# Redesigning an antibody Fv against a heavy-metal-associated domain

The target is a heavy-metal-associated domain-containing protein from Deinococci.

Target sequence: MADATARVLMGVRGMDTPEARERVMATLRFVPGVMEVTPGDAGRVAVEYDAGEITAMDLIRALRKIGFLAGME

Starting Fv, numbered sequentially along each chain: VH: QVQLVQSGAEVKKPGASVKVSCKASGYTYGKREFNWMRQAPGQGLEWMGWISPTSGYTKYADKFQGRVTFTLDTSISTAYMELSRLRSDDTAVYYCARDGGSQNYFEYWGQGTLVTVSS VL: DVVMTQSPLSLPVTLGQPASISCRSSQSIDDSDIIIFFHWYLQKPGQSPQLLIYKISNRASGVPDRFSGSGSGTDFTLKISRVEAEDVGVYYCMQMSPFSTTFGQGTKLEIK

Modelled complex:
């Protein structure tokens, strides 16, 4: 069975310290269906996920719950 | 088959350090964190933290902050846990564990490494 | 900072009889702003822990259907409908969040 793998590059406001980046990355990795979270350039993260289980909006909602605003690029 | 194989038992004196290895093999999806737990004799499981094999970021449980260091050698798919300034109550079986997918539970566990700290 | 409290801590059971283990978390997993998962693990004598039930009620691969999990909020229960000799060991509840992982104290199940 082929997975519906998707990738998104997200810009995240307020992710300008190592501690904030750790919180963002740990939170995204914890969303069910997320396969990989990779740091990007400043303020960005790349996420690989199963689009058959979740959407990019689920990722944005997860970050909003811990106080980070994000958008797709 | 997916396996986590840990280094052998160690006997240490108080004040020394120990470094336990955890080699992963058989993973189709080798990007999940290595988690470390320990279990003192006759006691329950205690989470020590994790290290991400893709980012290198670590999270240490508050109790171990400042004494434990997690490292990786990605070329041989091996994680290391080093605990410094050992004392007798660090005597325990140390485990590594990993998620088998994207579901956030420890599906695979190493066999455990007994570390004995005695004078 | 979440505390997981199991009861009983010692559970002697006659073969073939049911068993029930409770776990209470200090914080509700249903009303949290962050994602929190609840799992059960079994550590058989001389072995590493193994996943038994994930996400409250889902049996891990190879786990017999005599094991079931239930609960919500702060109260969770593991049930064994008919205890067999191979079920001996220590049962741990566990919660996971993005920031920490906490185990219960363990419940030692023995055949009496």

All structures and binding effects here are computed predictions, not measurements.

## Heavy p.Asn104Trp

In CDR-H3, Asn104 rests against target Phe30 and hydrogen-bonds to its backbone. Would tryptophan be expected to raise or lower binding?

Result: Lower it, and sharply. The model cannot place this variant reliably, perhaps because the ring is too bulky. The starting design remains the baseline, the best so far, on which each variant builds.

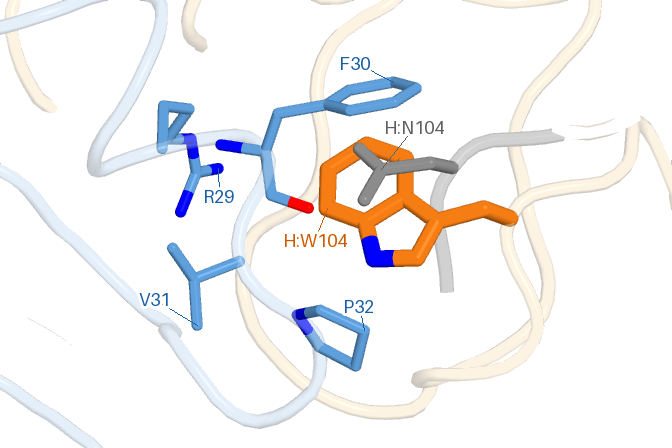
Heavy p.Asn104Trp, old side chain gray and new orange, with target Arg29 to Pro32 in blue. Dashes in these pictures mark polar contacts in a single prediction; the text counts only contacts that most of the models share.

## Heavy p.Asn104Val

Valine removes the amide that bonds to target Phe30. Is this a predicted improvement or regression?

Result: Neither; it performs on par and is set aside. Valine still touches Phe30, suggesting that the hydrogen bond is dispensable here.

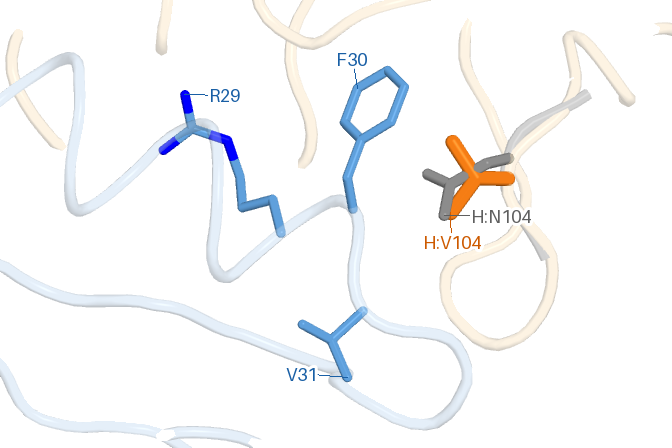
Heavy p.Asn104Val with target Arg29, Phe30 and Val31.

## Heavy p.Tyr57Phe

Tyr57 in CDR-H2 leans on target Met25. Where does phenylalanine leave predicted binding?

Result: Level with the baseline, which stays. The ring meets target Glu22 and Met25, so the hydroxyl seems to add little.

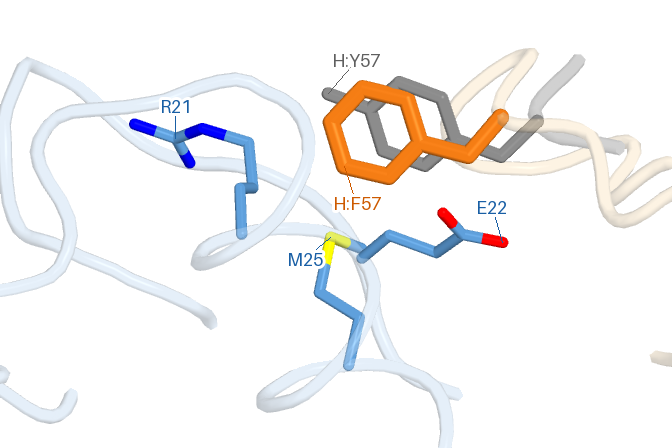
Heavy p.Tyr57Phe with target Arg21, Glu22 and Met25.

## Heavy p.Tyr29Arg/p.Thr54Asn

Tyr29 in CDR-H1 contacts target Met35, and Thr54 in CDR-H2 contacts target Glu36. Which way do arginine and asparagine shift affinity?

Result: Upward, the model predicts, and both join the baseline. Heavy Arg29 keeps the Met35 contact, while Asn54 only grazes target Glu36, Val37 and Pro39. These contacts do not explain the gain, and neither change can take sole credit.

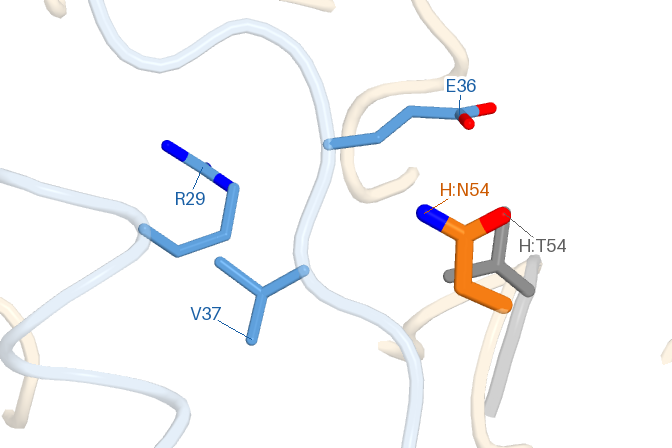
Heavy p.Thr54Asn with target Arg29, Glu36 and Val37.

## Heavy p.Arg32His/light p.Phe99Lys

Heavy Arg32 lies against the similarly charged target Arg29 and hydrogen-bonds to the target's Val34 backbone. Light Phe99, in CDR-L3, touches target Arg23. Could histidine and lysine boost binding?

Result: No, predicted binding falls, and both are dropped. No dependable pose emerges. Histidine may miss the backbone bond, or lysine may repel Arg23.

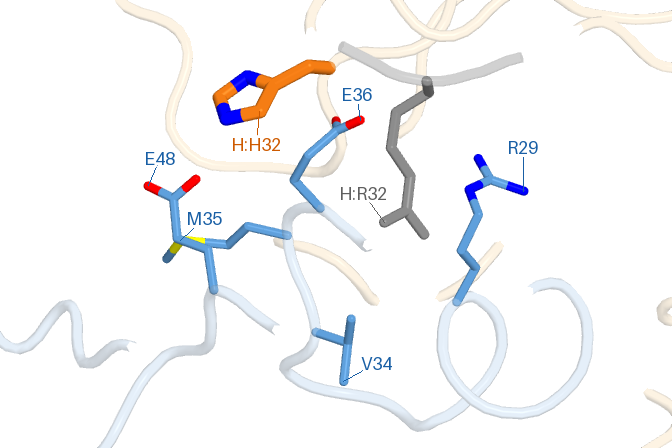
Heavy p.Arg32His with target Arg29, Val34 and Met35.

## Heavy p.Ser102Thr/light p.Asp33Ile

Ser102 in CDR-H3 meets target Gly33, while Asp33 in CDR-L1 skims target Lys65 and Ile66. With threonine and isoleucine, is predicted binding increased, decreased or unchanged?

Result: Unchanged, so neither is kept. Thr102 adds a backbone hydrogen bond to Gly33 and touches target Val34 and Met35, while light Ile33 stays peripheral. Extra contacts need not bring a gain.

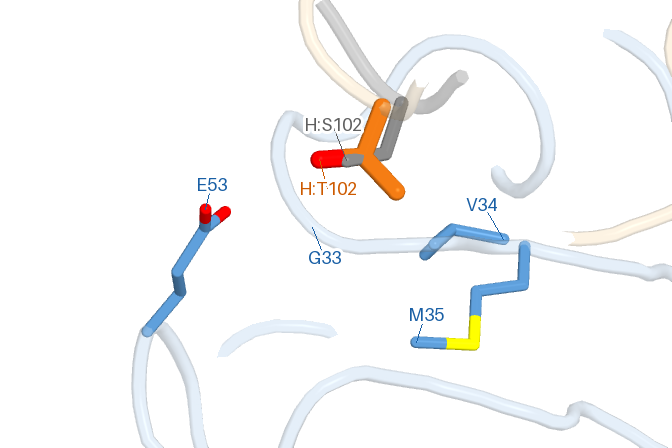
Heavy p.Ser102Thr with target Gly33, Val34 and Met35.

## Light p.Phe99Trp

Light Phe99 sits against target Arg23. Would a larger aromatic ring be expected to raise or lower binding?

Result: Neither, and phenylalanine stays. Tryptophan keeps the Arg23 contact and seems to do the same job, although some heavy-chain contacts shift.

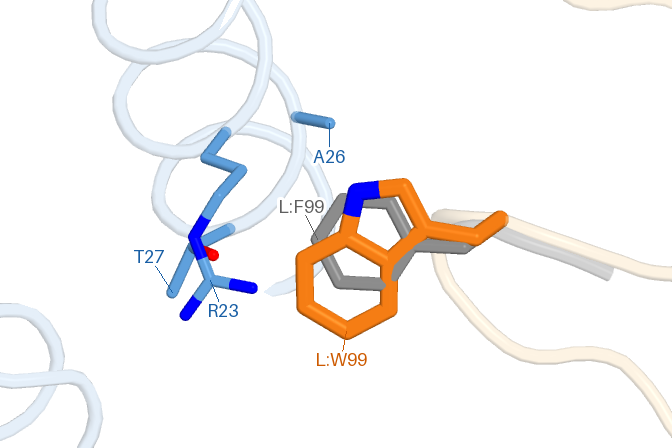
Light p.Phe99Trp with target Arg23, Ala26 and Thr27.

## Heavy p.Arg29Trp/p.Arg32Met

Heavy Arg29 touches target Met35, and heavy Arg32 engages target Arg29 and the Val34 backbone. Is swapping in two hydrophobic residues an improvement or a regression?

Result: A large predicted regression, so both arginines stay. The pose is uncertain. Losing Arg32's hydrogen bond could explain both this setback and the histidine one, but neither variant isolates it.

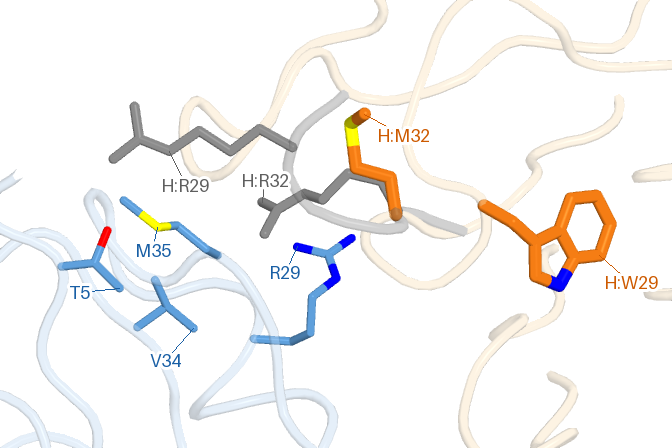
Heavy p.Arg29Trp/p.Arg32Met laid onto the earlier design's pose, with target Arg29, Val34 and Met35.

## Heavy p.Tyr57Glu/light p.Asp33Glu

Heavy Tyr57 now lies against target Arg21 and Glu22, hydrogen-bonding to the former. Light Asp33 brushes target Lys65 and Ile66. Where do two glutamates leave predicted binding?

Result: Behind the baseline, and neither is kept. Glu57 only grazes target Glu22 and Arg29, while light Glu33 remains marginal. Trading ring packing for a negative charge near Glu22 is a plausible cause.

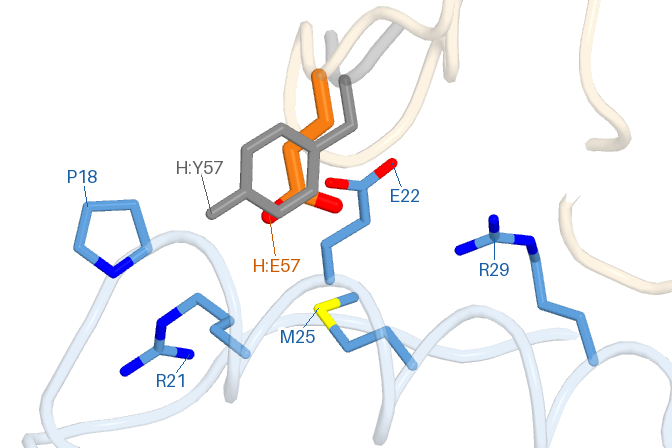
Heavy p.Tyr57Glu with target Arg21, Glu22 and Arg29.

## Heavy p.Asn104Trp on the current baseline

Heavy Asn104 now hydrogen-bonds to target Arg29 in addition to its Phe30 contacts. Which way does tryptophan shift affinity here?

Result: Downward in the model, so asparagine stays. Tryptophan settles against both residues but loses the hydrogen bonds. Contacts with target Met35 and Pro39 also vanish, suggesting that its bulk displaces the heavy chain.

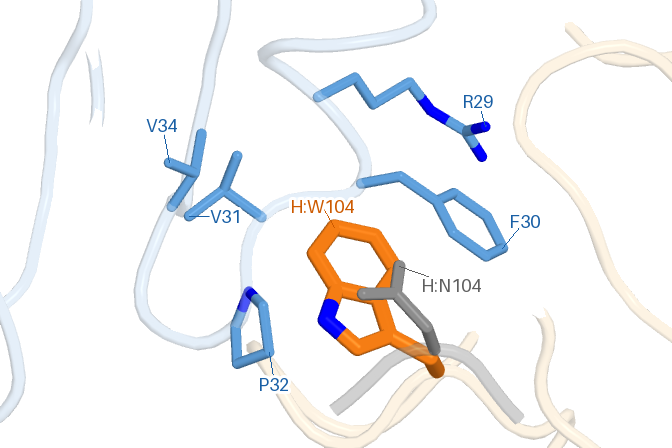
Heavy p.Asn104Trp with target Arg29, Phe30 and Val34.

## Light p.Ile35Thr

Ile35 in CDR-L1 nestles against target Phe30 and Val31. Could the smaller, polar threonine boost binding?

Result: No, predicted binding stays level, and isoleucine remains. Threonine scarcely reaches Phe30, but other light-chain residues around that ring may suffice.

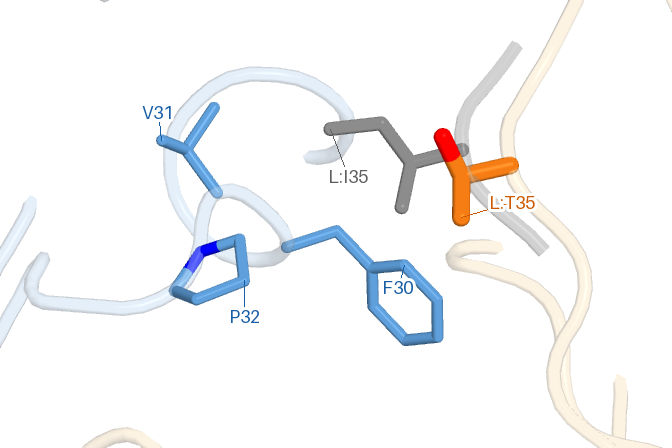
Light p.Ile35Thr with target Phe30, Val31 and Pro32.

## Heavy p.Arg29Tyr/p.Asn54Val

Heavy Arg29 meets target Met35, while Asn54 skims target Glu36, Val37 and Pro39. With tyrosine restored and valine added, is predicted binding increased, decreased or unchanged?

Result: Unchanged, and the baseline holds. Tyr29 has no lasting contact, but Val54 rests on target Thr38 and Pro39, and heavy Ser55 hydrogen-bonds to target Glu22. Gains and losses may cancel.

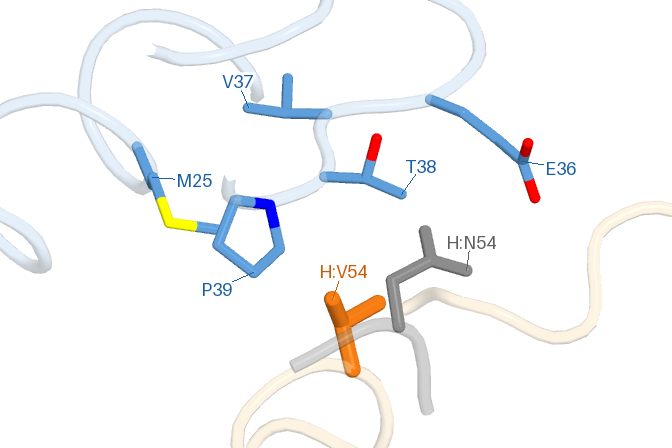
Heavy p.Asn54Val with target Glu36 to Pro39.

## Heavy p.Asn104Val/light p.Lys55Ile

Heavy Asn104 hydrogen-bonds to target Arg29 and Phe30, while Lys55 in CDR-L2 just reaches target Pro32. Would valine and isoleucine be expected to raise or lower binding?

Result: Lower it, so both are dropped. Val104 touches Phe30 without those bonds, and Ile55 finds no stable partner. Valine alone was neutral earlier, so the light-chain change or the newer baseline may be responsible.

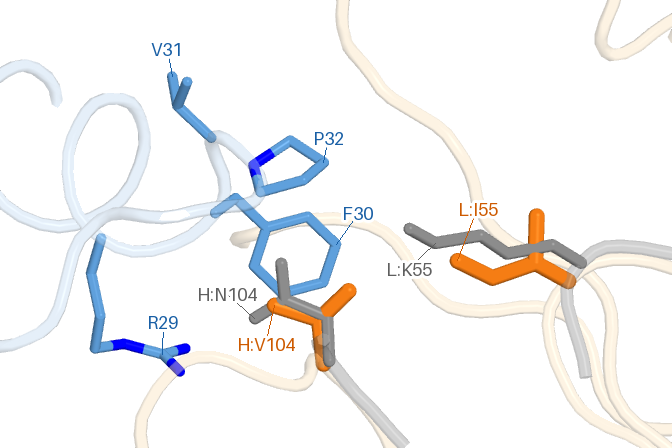
Heavy p.Asn104Val/light p.Lys55Ile with target Arg29 to Pro32.

## Heavy p.Thr58Ala/p.Ser102Gly

Thr58 in CDR-H2 grazes target Glu22, and Ser102 in CDR-H3 touches target Gly33. Is trimming both an improvement or a regression?

Result: A predicted improvement, and both enter the baseline. Ala58 makes no persistent contact, and Gly102 brushes target Val34. Heavy Trp50 gains contact with Glu22 and heavy Asn54 bonds to the target's Val37 backbone, though heavy Asn104 loses its bond to target Phe30. Smaller residues may let the loops resettle, but their separate contributions are unknown.

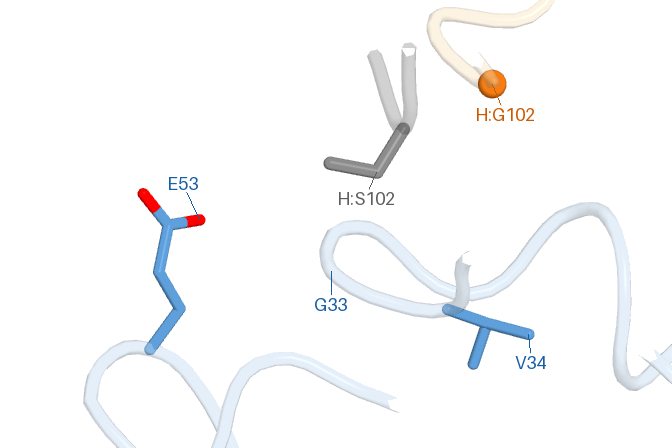
Heavy p.Ser102Gly with target Gly33, Val34 and Glu53.

## Heavy p.Ser52Asp

Ser52 in CDR-H2 lies just within reach of target Glu22 and Arg29. Where does aspartate leave predicted binding?

Result: Far ahead of the baseline, and it is kept. Asp52 forms a salt bridge with target Arg29, and heavy Asn54 gains a hydrogen bond to target Glu36. The new charge pair probably outweighs repulsion from nearby Glu22.

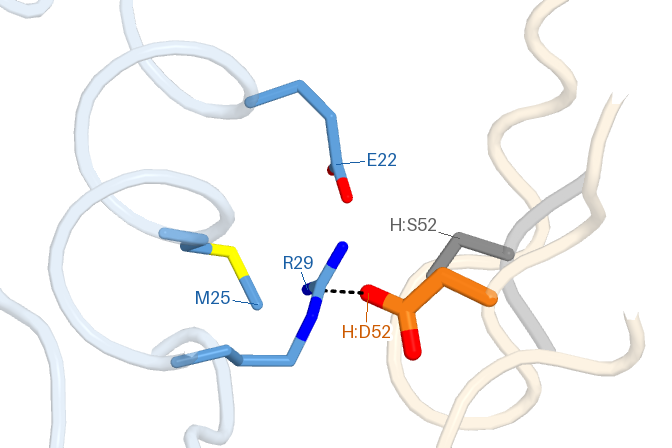
Heavy p.Ser52Asp with target Glu22, Met25 and Arg29.

## Light p.Ala60Phe

Ala60 in CDR-L2 has no consistent contact with the target. Which way does phenylalanine shift predicted affinity?

Result: Neither way, so alanine stays. The ring also finds no partner, probably because it sits too far away.

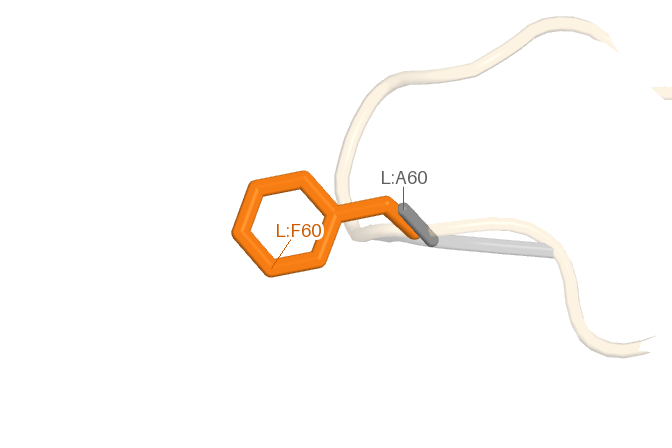
Light p.Ala60Phe, with no target residue close enough to draw.

## The final design and what the target wants

The best design carries heavy p.Tyr29Arg/p.Ser52Asp/p.Thr54Asn/p.Thr58Ala/p.Ser102Gly. It is predicted to bind far better than the start, with a confidently modelled interface.

Final sequence: VH: QVQLVQSGAEVKKPGASVKVSCKASGYTRGKREFNWMRQAPGQGLEWMGWIDPNSGYAKYADKFQGRVTFTLDTSISTAYMELSRLRSDDTAVYYCARDGGGQNYFEYWGQGTLVTVSS VL: DVVMTQSPLSLPVTLGQPASISCRSSQSIDDSDIIIFFHWYLQKPGQSPQLLIYKISNRASGVPDRFSGSGSGTDFTLKISRVEAEDVGVYYCMQMSPFSTTFGQGTKLEIK

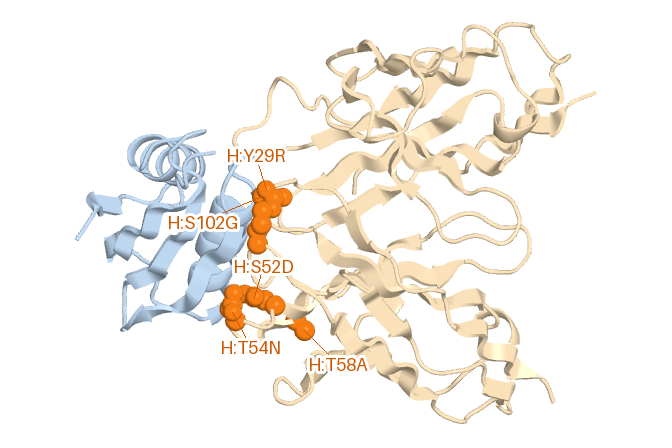
The final complex, target pale blue and binder pale orange, with changed side chains as orange spheres.

The predictions favor acidic residues at heavy 33 and 52 to pair with target Arg29, with Asp52 the clearest single gain. Target Phe30 sits among hydrophobic light Ile35, Phe37, Met96 and Pro98, though position 35 tolerates threonine. Heavy 104 flanks that ring and suits a compact side chain.

They also favor aromatics at heavy 57 and light 99 against the target helix, with heavy Arg32 and Asn54 hydrogen-bonding to the target backbone. Heavy Arg29 and Asn54 help as a pair, as do small residues at heavy 58 and 102.

The predictions argue most clearly against tryptophan at heavy 104. Replacing heavy Arg32, or placing glutamate at heavy 57 or lysine at light 99, also looks risky, although that evidence comes only from paired changes.